A binder for this bacterial NTPase faced a mixed chemical problem. The site spreads over strands and loops, where aromatic rings lie among charged side chains, most of them basic. Covering the rings with nonpolar groups risks cutting those charges off from water without giving them partners.

Target sequence: MKIFITGQPGVGKTTLLKKIYNFCREKSIVVCGFITEEVRENRFRIGFDLITLGDNQRLNFASIYKETPYKFGKYFLDIAALENVMDRIFCIEAEVYIIDEIGKMEFFSERFKEKIHKIMENDKLNIVASLHRDFVKEFKKYGKVYYLTQDNRDLVFEEVKQEILILKK

Starting binder, an 85-residue helical minibinder: SAEEAAKAKELLEIMTRHTLAILNMNHTEKDLPFIPQLEKLKKLLEKLKKDYDDGKMSDKEFEKKVEEYADMLDKIMDGIDRAYD

The two are predicted to dock like this:
Amino acid sequence: MKIFITGQPGVGKTTLLKKIYNFCREKSIVVCGFITEEVRENRFRIGFDLITLGDNQRLNFASIYKETPYKFGKYFLDIAALENVMDRIFCIEAEVYIIDEIGKMEFFSERFKEKIHKIMENDKLNIVASLHRDFVKEFKKYGKVYYLTQDNRDLVFEEVKQEILILKK
Amino acid sequence: SAEEAAKAKELLEIMTRHTLAILNMNHTEKDLPFIPQLEKLKKLLEKLKKDYDDGKMSDKEFEKKVEEYADMLDKIMDGIDRAYD
């Protein structure tokens, strides 16, 4: 099973992935993965952290301040942090893997780019991932794409829940 | 109040650090429309800090200016985020 959640920035993709994580837990489905949360100093976004679902361990991925060789917009990217999180979650044997996000920043890592395609080609792995709109054409061959809007959040959640419940059968 | 002026001072320091961090990066073509705005804001923040530290404005005037410049920085940062979306 491969499920991709795409849509405009700020439409609620990360919130939906958290709800899917909680649903898997409620159904005793073994689930792991990570989400991306913004980091703020006062009212200003200063970066993004990767949060491992379950233990809530936090690694900085994007920062205005922590200089690296990789820059996207106003952020320096810690590619090693992303690669570390990916390695860690896929060493865990789980029924569902949650990935937030397959996007422009993550694709600065050639290792991530290669690994994500290998993961999608593995029919034994069940993946629920957020996907940047620009990568839909590249990834739609692997599975089902849901375009999230402010009006369809509950419908998309119900449909994704039904896809996951097939795993219990 | 003294508490409000202290919070405004902290916010000014935060805005100054953010503005300088962005200006000191290597810039792409997508950044270029925002660089003059950030350079102008940097000068406004520096002057505001100096004028307040020199006693040239009241706490209330200072707080109002800090909020005005925070709104400017919000708009610039949002603009950069949209340019890279």

All structures and verdicts here came from computation, not from measured affinities. The binder presented helices 1 and 3 to the site, surrounding the target's F44. Each mutant was made from, and compared with, the baseline, meaning the best design up to that point.

## Mutant 1: M15I

M15I was predicted to leave binding essentially unchanged. In helix 1, the branched isoleucine lay against the target's F44, as the flexible methionine had. Nearby, binder I14 gained contact with that ring while L11 lost it, and binder D74 lost its salt bridge to target R43. Either nonpolar side chain apparently served, and methionine stayed.

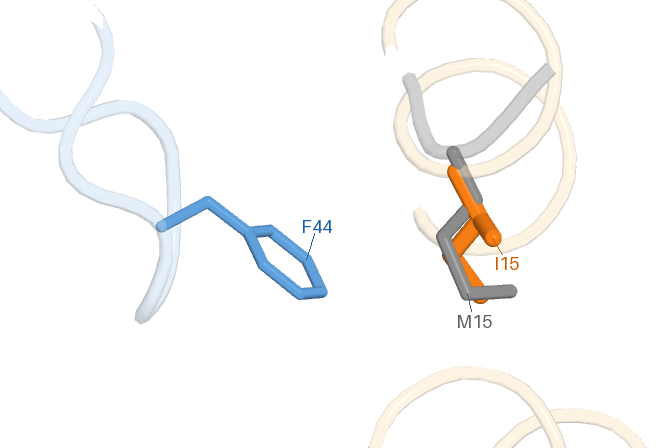
M15I beside target F44, with the old side chain in gray, the new one in orange and target residues in blue. Dashes in these pictures mark polar contacts in a single prediction; the text counts only contacts that most of the models share.

## Mutant 2: R17K

Predicted binding was about the same with R17K. Lysine preserved both roles of this helix 1 arginine, pairing with the target's E41 and resting against its Y65. A positive charge on a long stem seemed sufficient, but offered no reason to change the baseline.

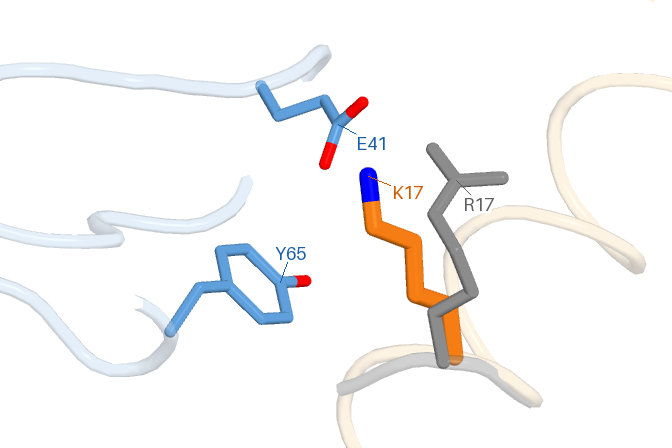
R17K with target E41 and Y65.

## Mutant 3: D81E

D81E made no appreciable difference to predicted binding. The aspartate in helix 3 had formed salt bridges with target R45 and K74. The longer glutamate kept the first and exchanged the second for a hydrogen bond to target Y75. This looked like an even trade, and aspartate remained.

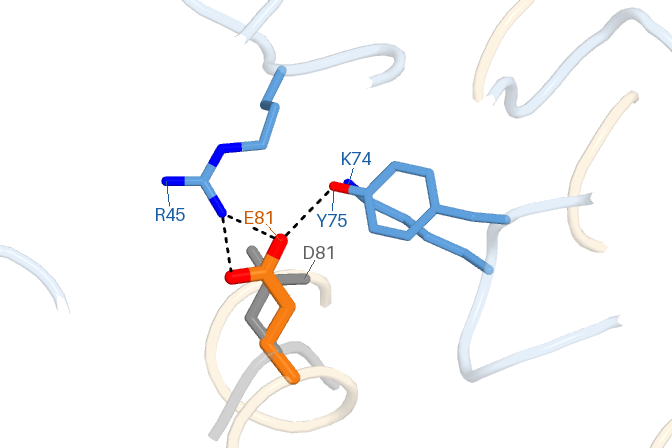
D81E with target R45, K74 and Y75.

## Mutant 4: D74E

D74E was predicted to improve binding. Both acids, at this helix 3 position, paired with the target's R43 and touched its F44. Elsewhere, binder I14 reached F44, H18 settled against target E41, and D81 gained a hydrogen bond to target Y75, although D85 lost its salt bridge to target R133.

The extra methylene may have let the charges meet in a more comfortable geometry, but the unchanged partners at the mutated position left the cause uncertain. This mutant became the baseline.

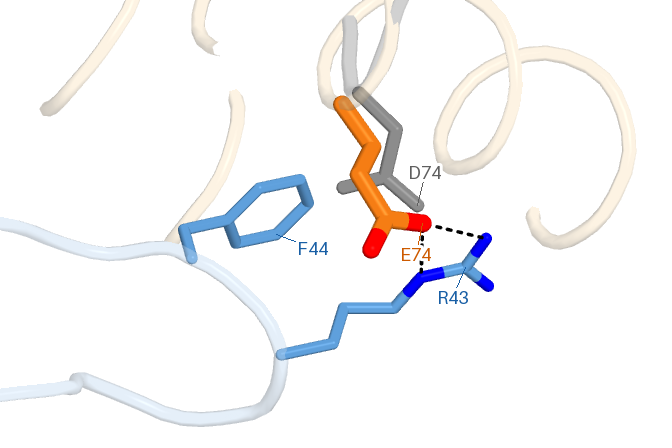
D74E with target R43 and F44.

## Mutant 5: M15I

Repeated in the D74E background, M15I again had little effect on predicted binding. Isoleucine took over methionine's contact with target F44, and binder L11 once more slipped away from the ring. The two residues thus seemed interchangeable in both settings, and the baseline stood.

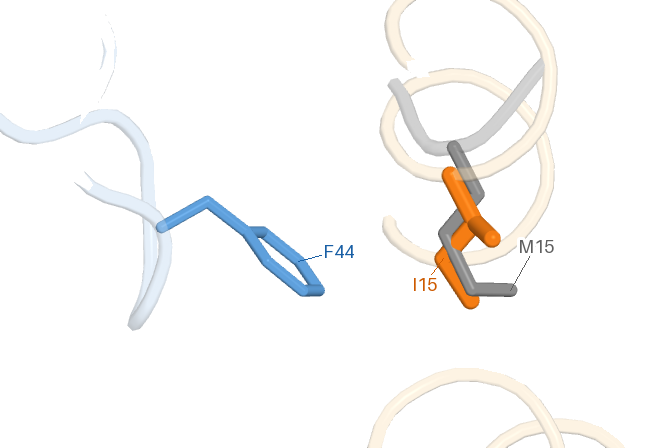
M15I against target F44.

## Mutant 6: E67Q

The E67Q mutant was predicted to bind about as tightly as the baseline. In helix 3, a salt bridge to target R43 became a neutral hydrogen bond. Binder D71 and E74 still paired with that arginine, which probably made this charge dispensable. The mutation was not kept.

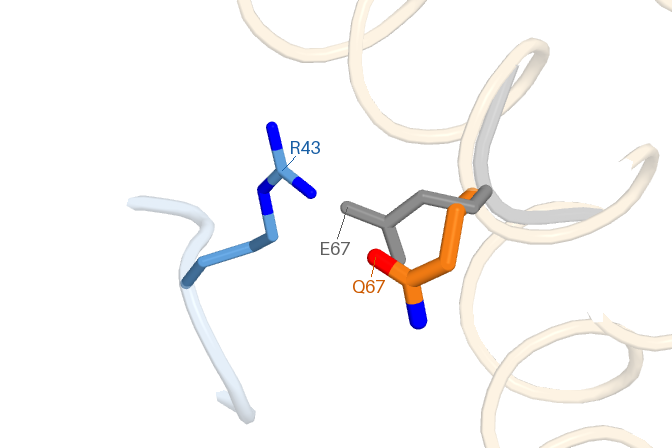
E67Q beside target R43.

## Mutant 7: D81K

D81K was predicted to impair binding severely. The aspartate had paired with target R45 and K74 and hydrogen-bonded to Y75. Lysine gave up all of these and placed a positive charge near R45. Repulsion within this basic patch, on top of the lost interactions, was the likely reason, and the mutant was discarded.

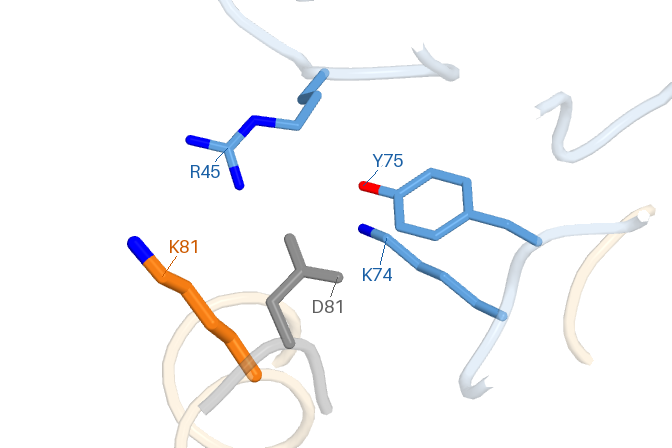
D81K among target R45, K74 and Y75.

## Mutant 8: L73F

With L73F, the binder was predicted to bind more weakly. Phenylalanine touched target F44 just as leucine had, but its helix 3 neighbors suffered: M77 lost contact with F44, and A70 with target R43. The larger, rigid ring may have crowded an already fitted surface, so leucine was retained.

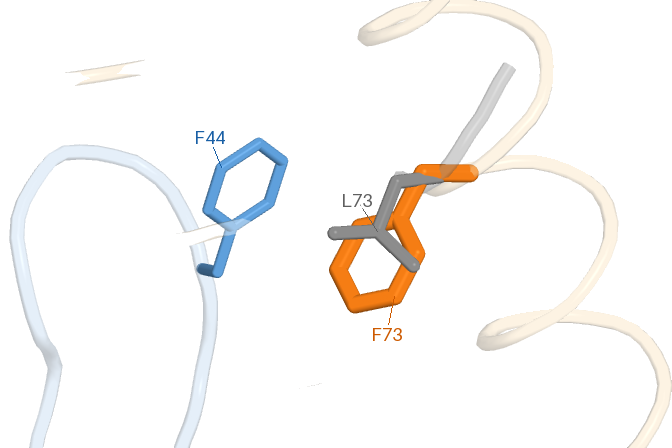
L73F next to target F44.

## Mutant 9: A21G

A21G was predicted to weaken binding. The alanine methyl group in helix 1 had rested on target Y65, whereas glycine made no lasting contact. Binder K30 also came near the like-charged target K104. Lost packing, perhaps compounded by glycine's tendency to loosen helices, could account for the result. The mutation was dropped.

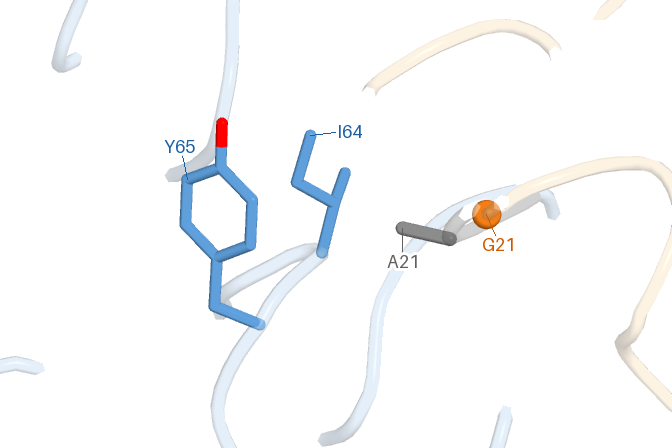
A21G with target I64 and Y65.

## Mutant 10: R17F

The R17F mutant was predicted to bind more weakly than the baseline. Phenylalanine could not replace the salt bridge to target E41, and its ring only grazed target Y65. Since lysine had been tolerated here, the positive charge seemed to be what mattered. Arginine stayed.

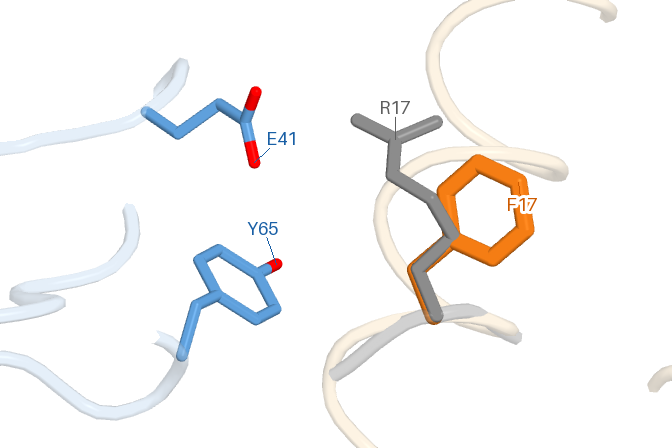
R17F with target E41 and Y65.

## Mutant 11: D85G

Changing the binder's last residue through D85G was predicted to impair binding. Aspartate had touched target P9 and formed a backbone hydrogen bond with target K104. Glycine lost both, making a backbone hydrogen bond with target H132 instead. A more flexible terminus may have held its place less well, and the mutant was set aside.

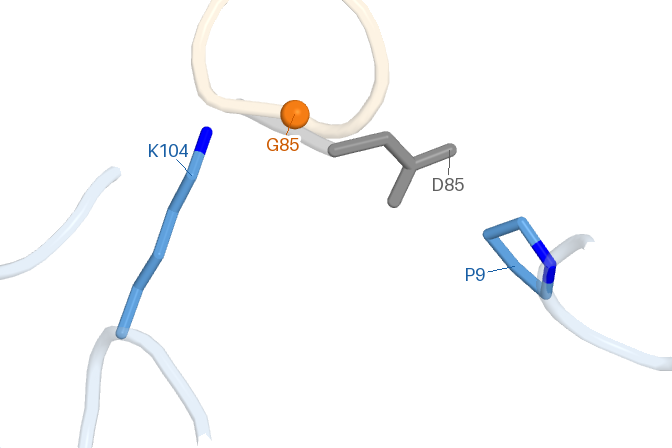
D85G near target P9 and K104.

## Mutant 12: A70V

A70V was predicted to weaken binding. Valine kept alanine's contact with target R43 and added one with F44, but binder L11 lost its own contact with that ring. Valine may have displaced a useful neighbor, and its branched side chain also suits a helix less well. Helix 3 kept its alanine.

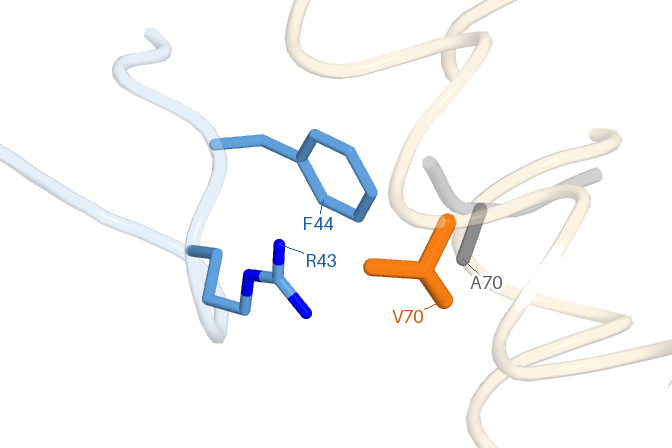
A70V with target R43 and F44.

## Mutant 13: I22D

The I22D mutant was predicted to bind far more weakly. Isoleucine in helix 1 had packed against target K74, but aspartate scarcely reached that lysine and formed no salt bridge. Binder H18 also lost packing against target E41 and Y65, and I14 against F44.

A lysine offers a hydrocarbon stem as well as a charged tip. Replacing its nonpolar cover with a short, unpaired acid was probably costly, and the mutation was rejected.

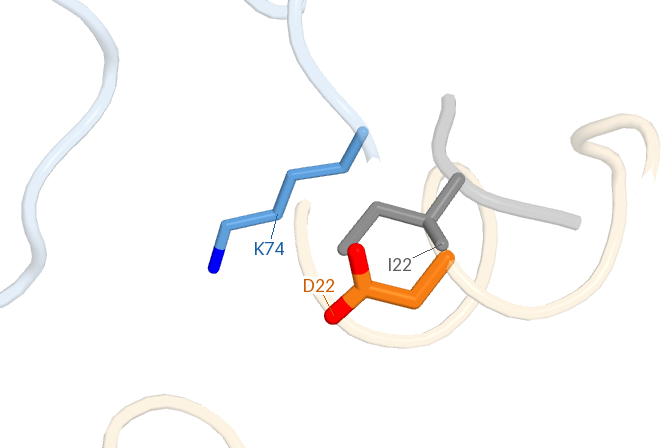
I22D beside target K74.

## Mutant 14: I80F

I80F neither strengthened nor weakened predicted binding appreciably. Isoleucine in helix 3 had touched target G73, and phenylalanine extended this contact to K74. Meanwhile, binder I14 lost packing with target F44, and H18 with E41 and I46. The gains and losses may have canceled, and the baseline was unchanged.

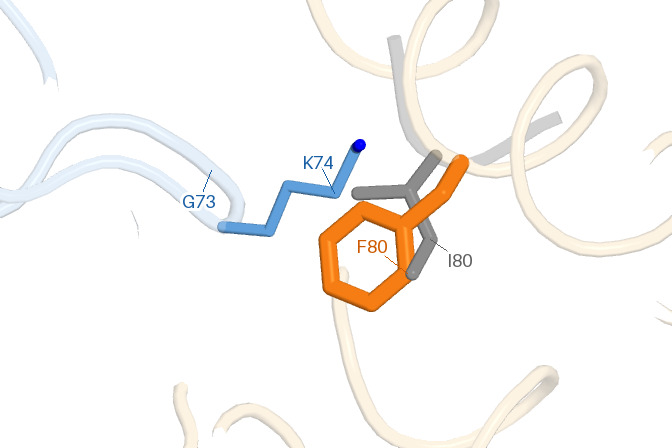
I80F with target G73 and K74.

## Mutant 15: A21K

A21K was predicted to strengthen binding. Alanine had reached only target Y65, while lysine lay against both I64 and Y65. Binder H18 gained a hydrogen bond to target E41, and D85 recovered its salt bridge to target R133. Against this, binder M25 lost contact with target F76, and D31 its pairing with target K71.

The lysine formed no salt bridge, so its long stem was the more likely asset. That reading fitted the series, in which glycine, alanine and lysine covered progressively more of this patch. D74E/A21K became the baseline.

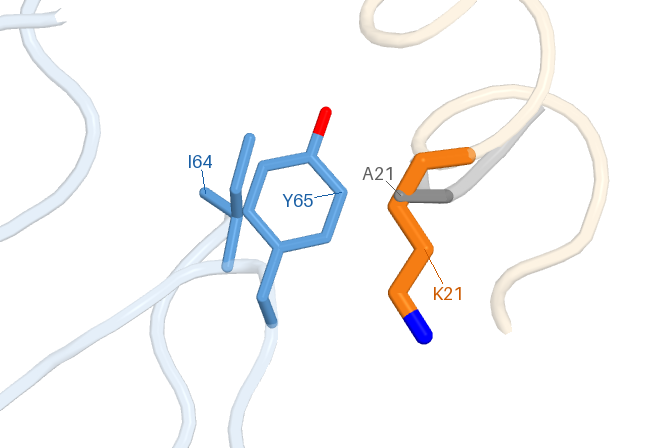
A21K against target I64 and Y65.

## Mutant 16: M77Q

M77Q was predicted to impair binding. Like the helix 3 methionine, glutamine touched target F44 and K74, and it hydrogen-bonded to K74 where methionine had done so through the backbone. These similar contacts explained little, though a polar amide may be a poorer neighbor for the F44 ring. Methionine was kept.

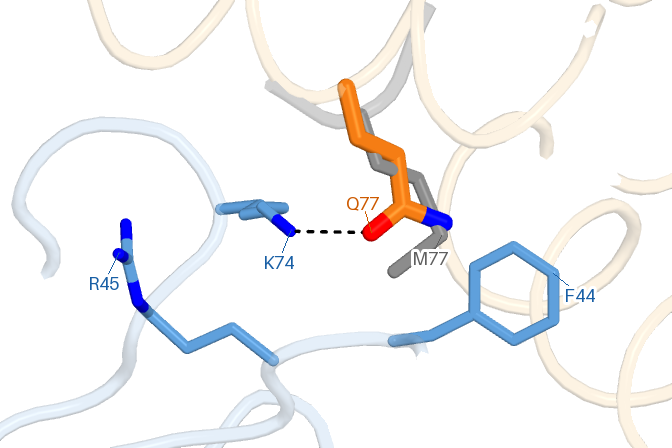
M77Q with target F44, R45 and K74.

## Mutant 17: D81Y

Predicted binding held roughly steady with D81Y. Tyrosine gave up aspartate's salt bridges to target R45 and K74 and its hydrogen bond to Y75, packing instead against target R45, F48, F72 and Y75. Binder N26 and H27 picked up hydrogen bonds with K74. Aromatic packing could apparently substitute for charge pairing, so an acid was not essential here. The mutation was not adopted.

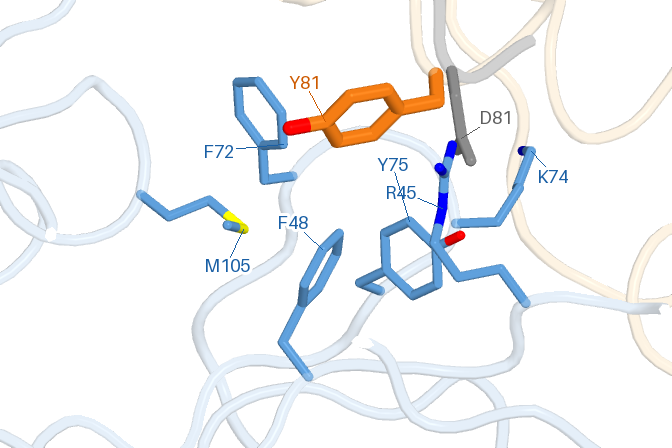
D81Y among target R45, F48, F72, K74, Y75 and M105.

## What the target wanted from a binder

The best design was D74E/A21K, which was predicted to bind far more tightly than the starting binder.

Final sequence: SAEEAAKAKELLEIMTRHTLKILNMNHTEKDLPFIPQLEKLKKLLEKLKKDYDDGKMSDKEFEKKVEEYADMLEKIMDGIDRAYD

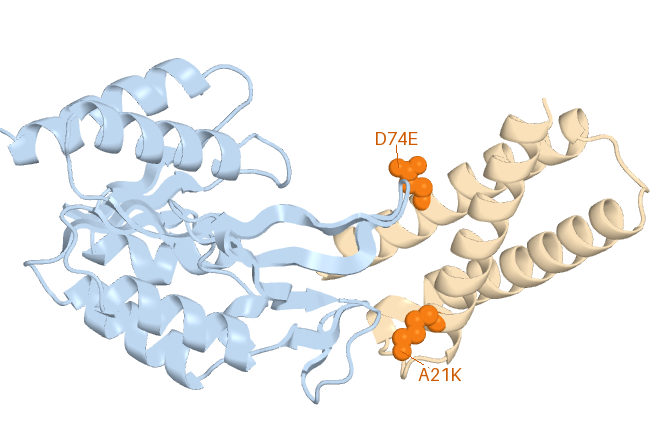
The final complex, with the target in pale blue, the binder in pale orange and side chains that differ from the start as orange spheres.

The predictions favored a closely fitted nonpolar surround for target F44, supplied by binder L11, I14, M15, L73 and M77. Isoleucine was acceptable at binder position 15, but extra bulk at 70 or 73 and an amide at 77 were disfavored. Hydrophobic I22 suited target K74 much better than a short acid did. Over target I64 and Y65, lysine was preferred at binder position 21, probably for its stem, and glycine was best avoided.

Around this center, the predictions favored arginine or lysine at binder position 17 to meet target E41, with the untested H18 hydrogen-bonding alongside. Target R43 was best met by glutamate at binder position 74, while 67 could be neutral. Binder position 81 accepted either acid or tyrosine, but lysine beside target R45 was strongly disfavored. At the terminus, near target P9, K104 and R133, aspartate was preferred to glycine.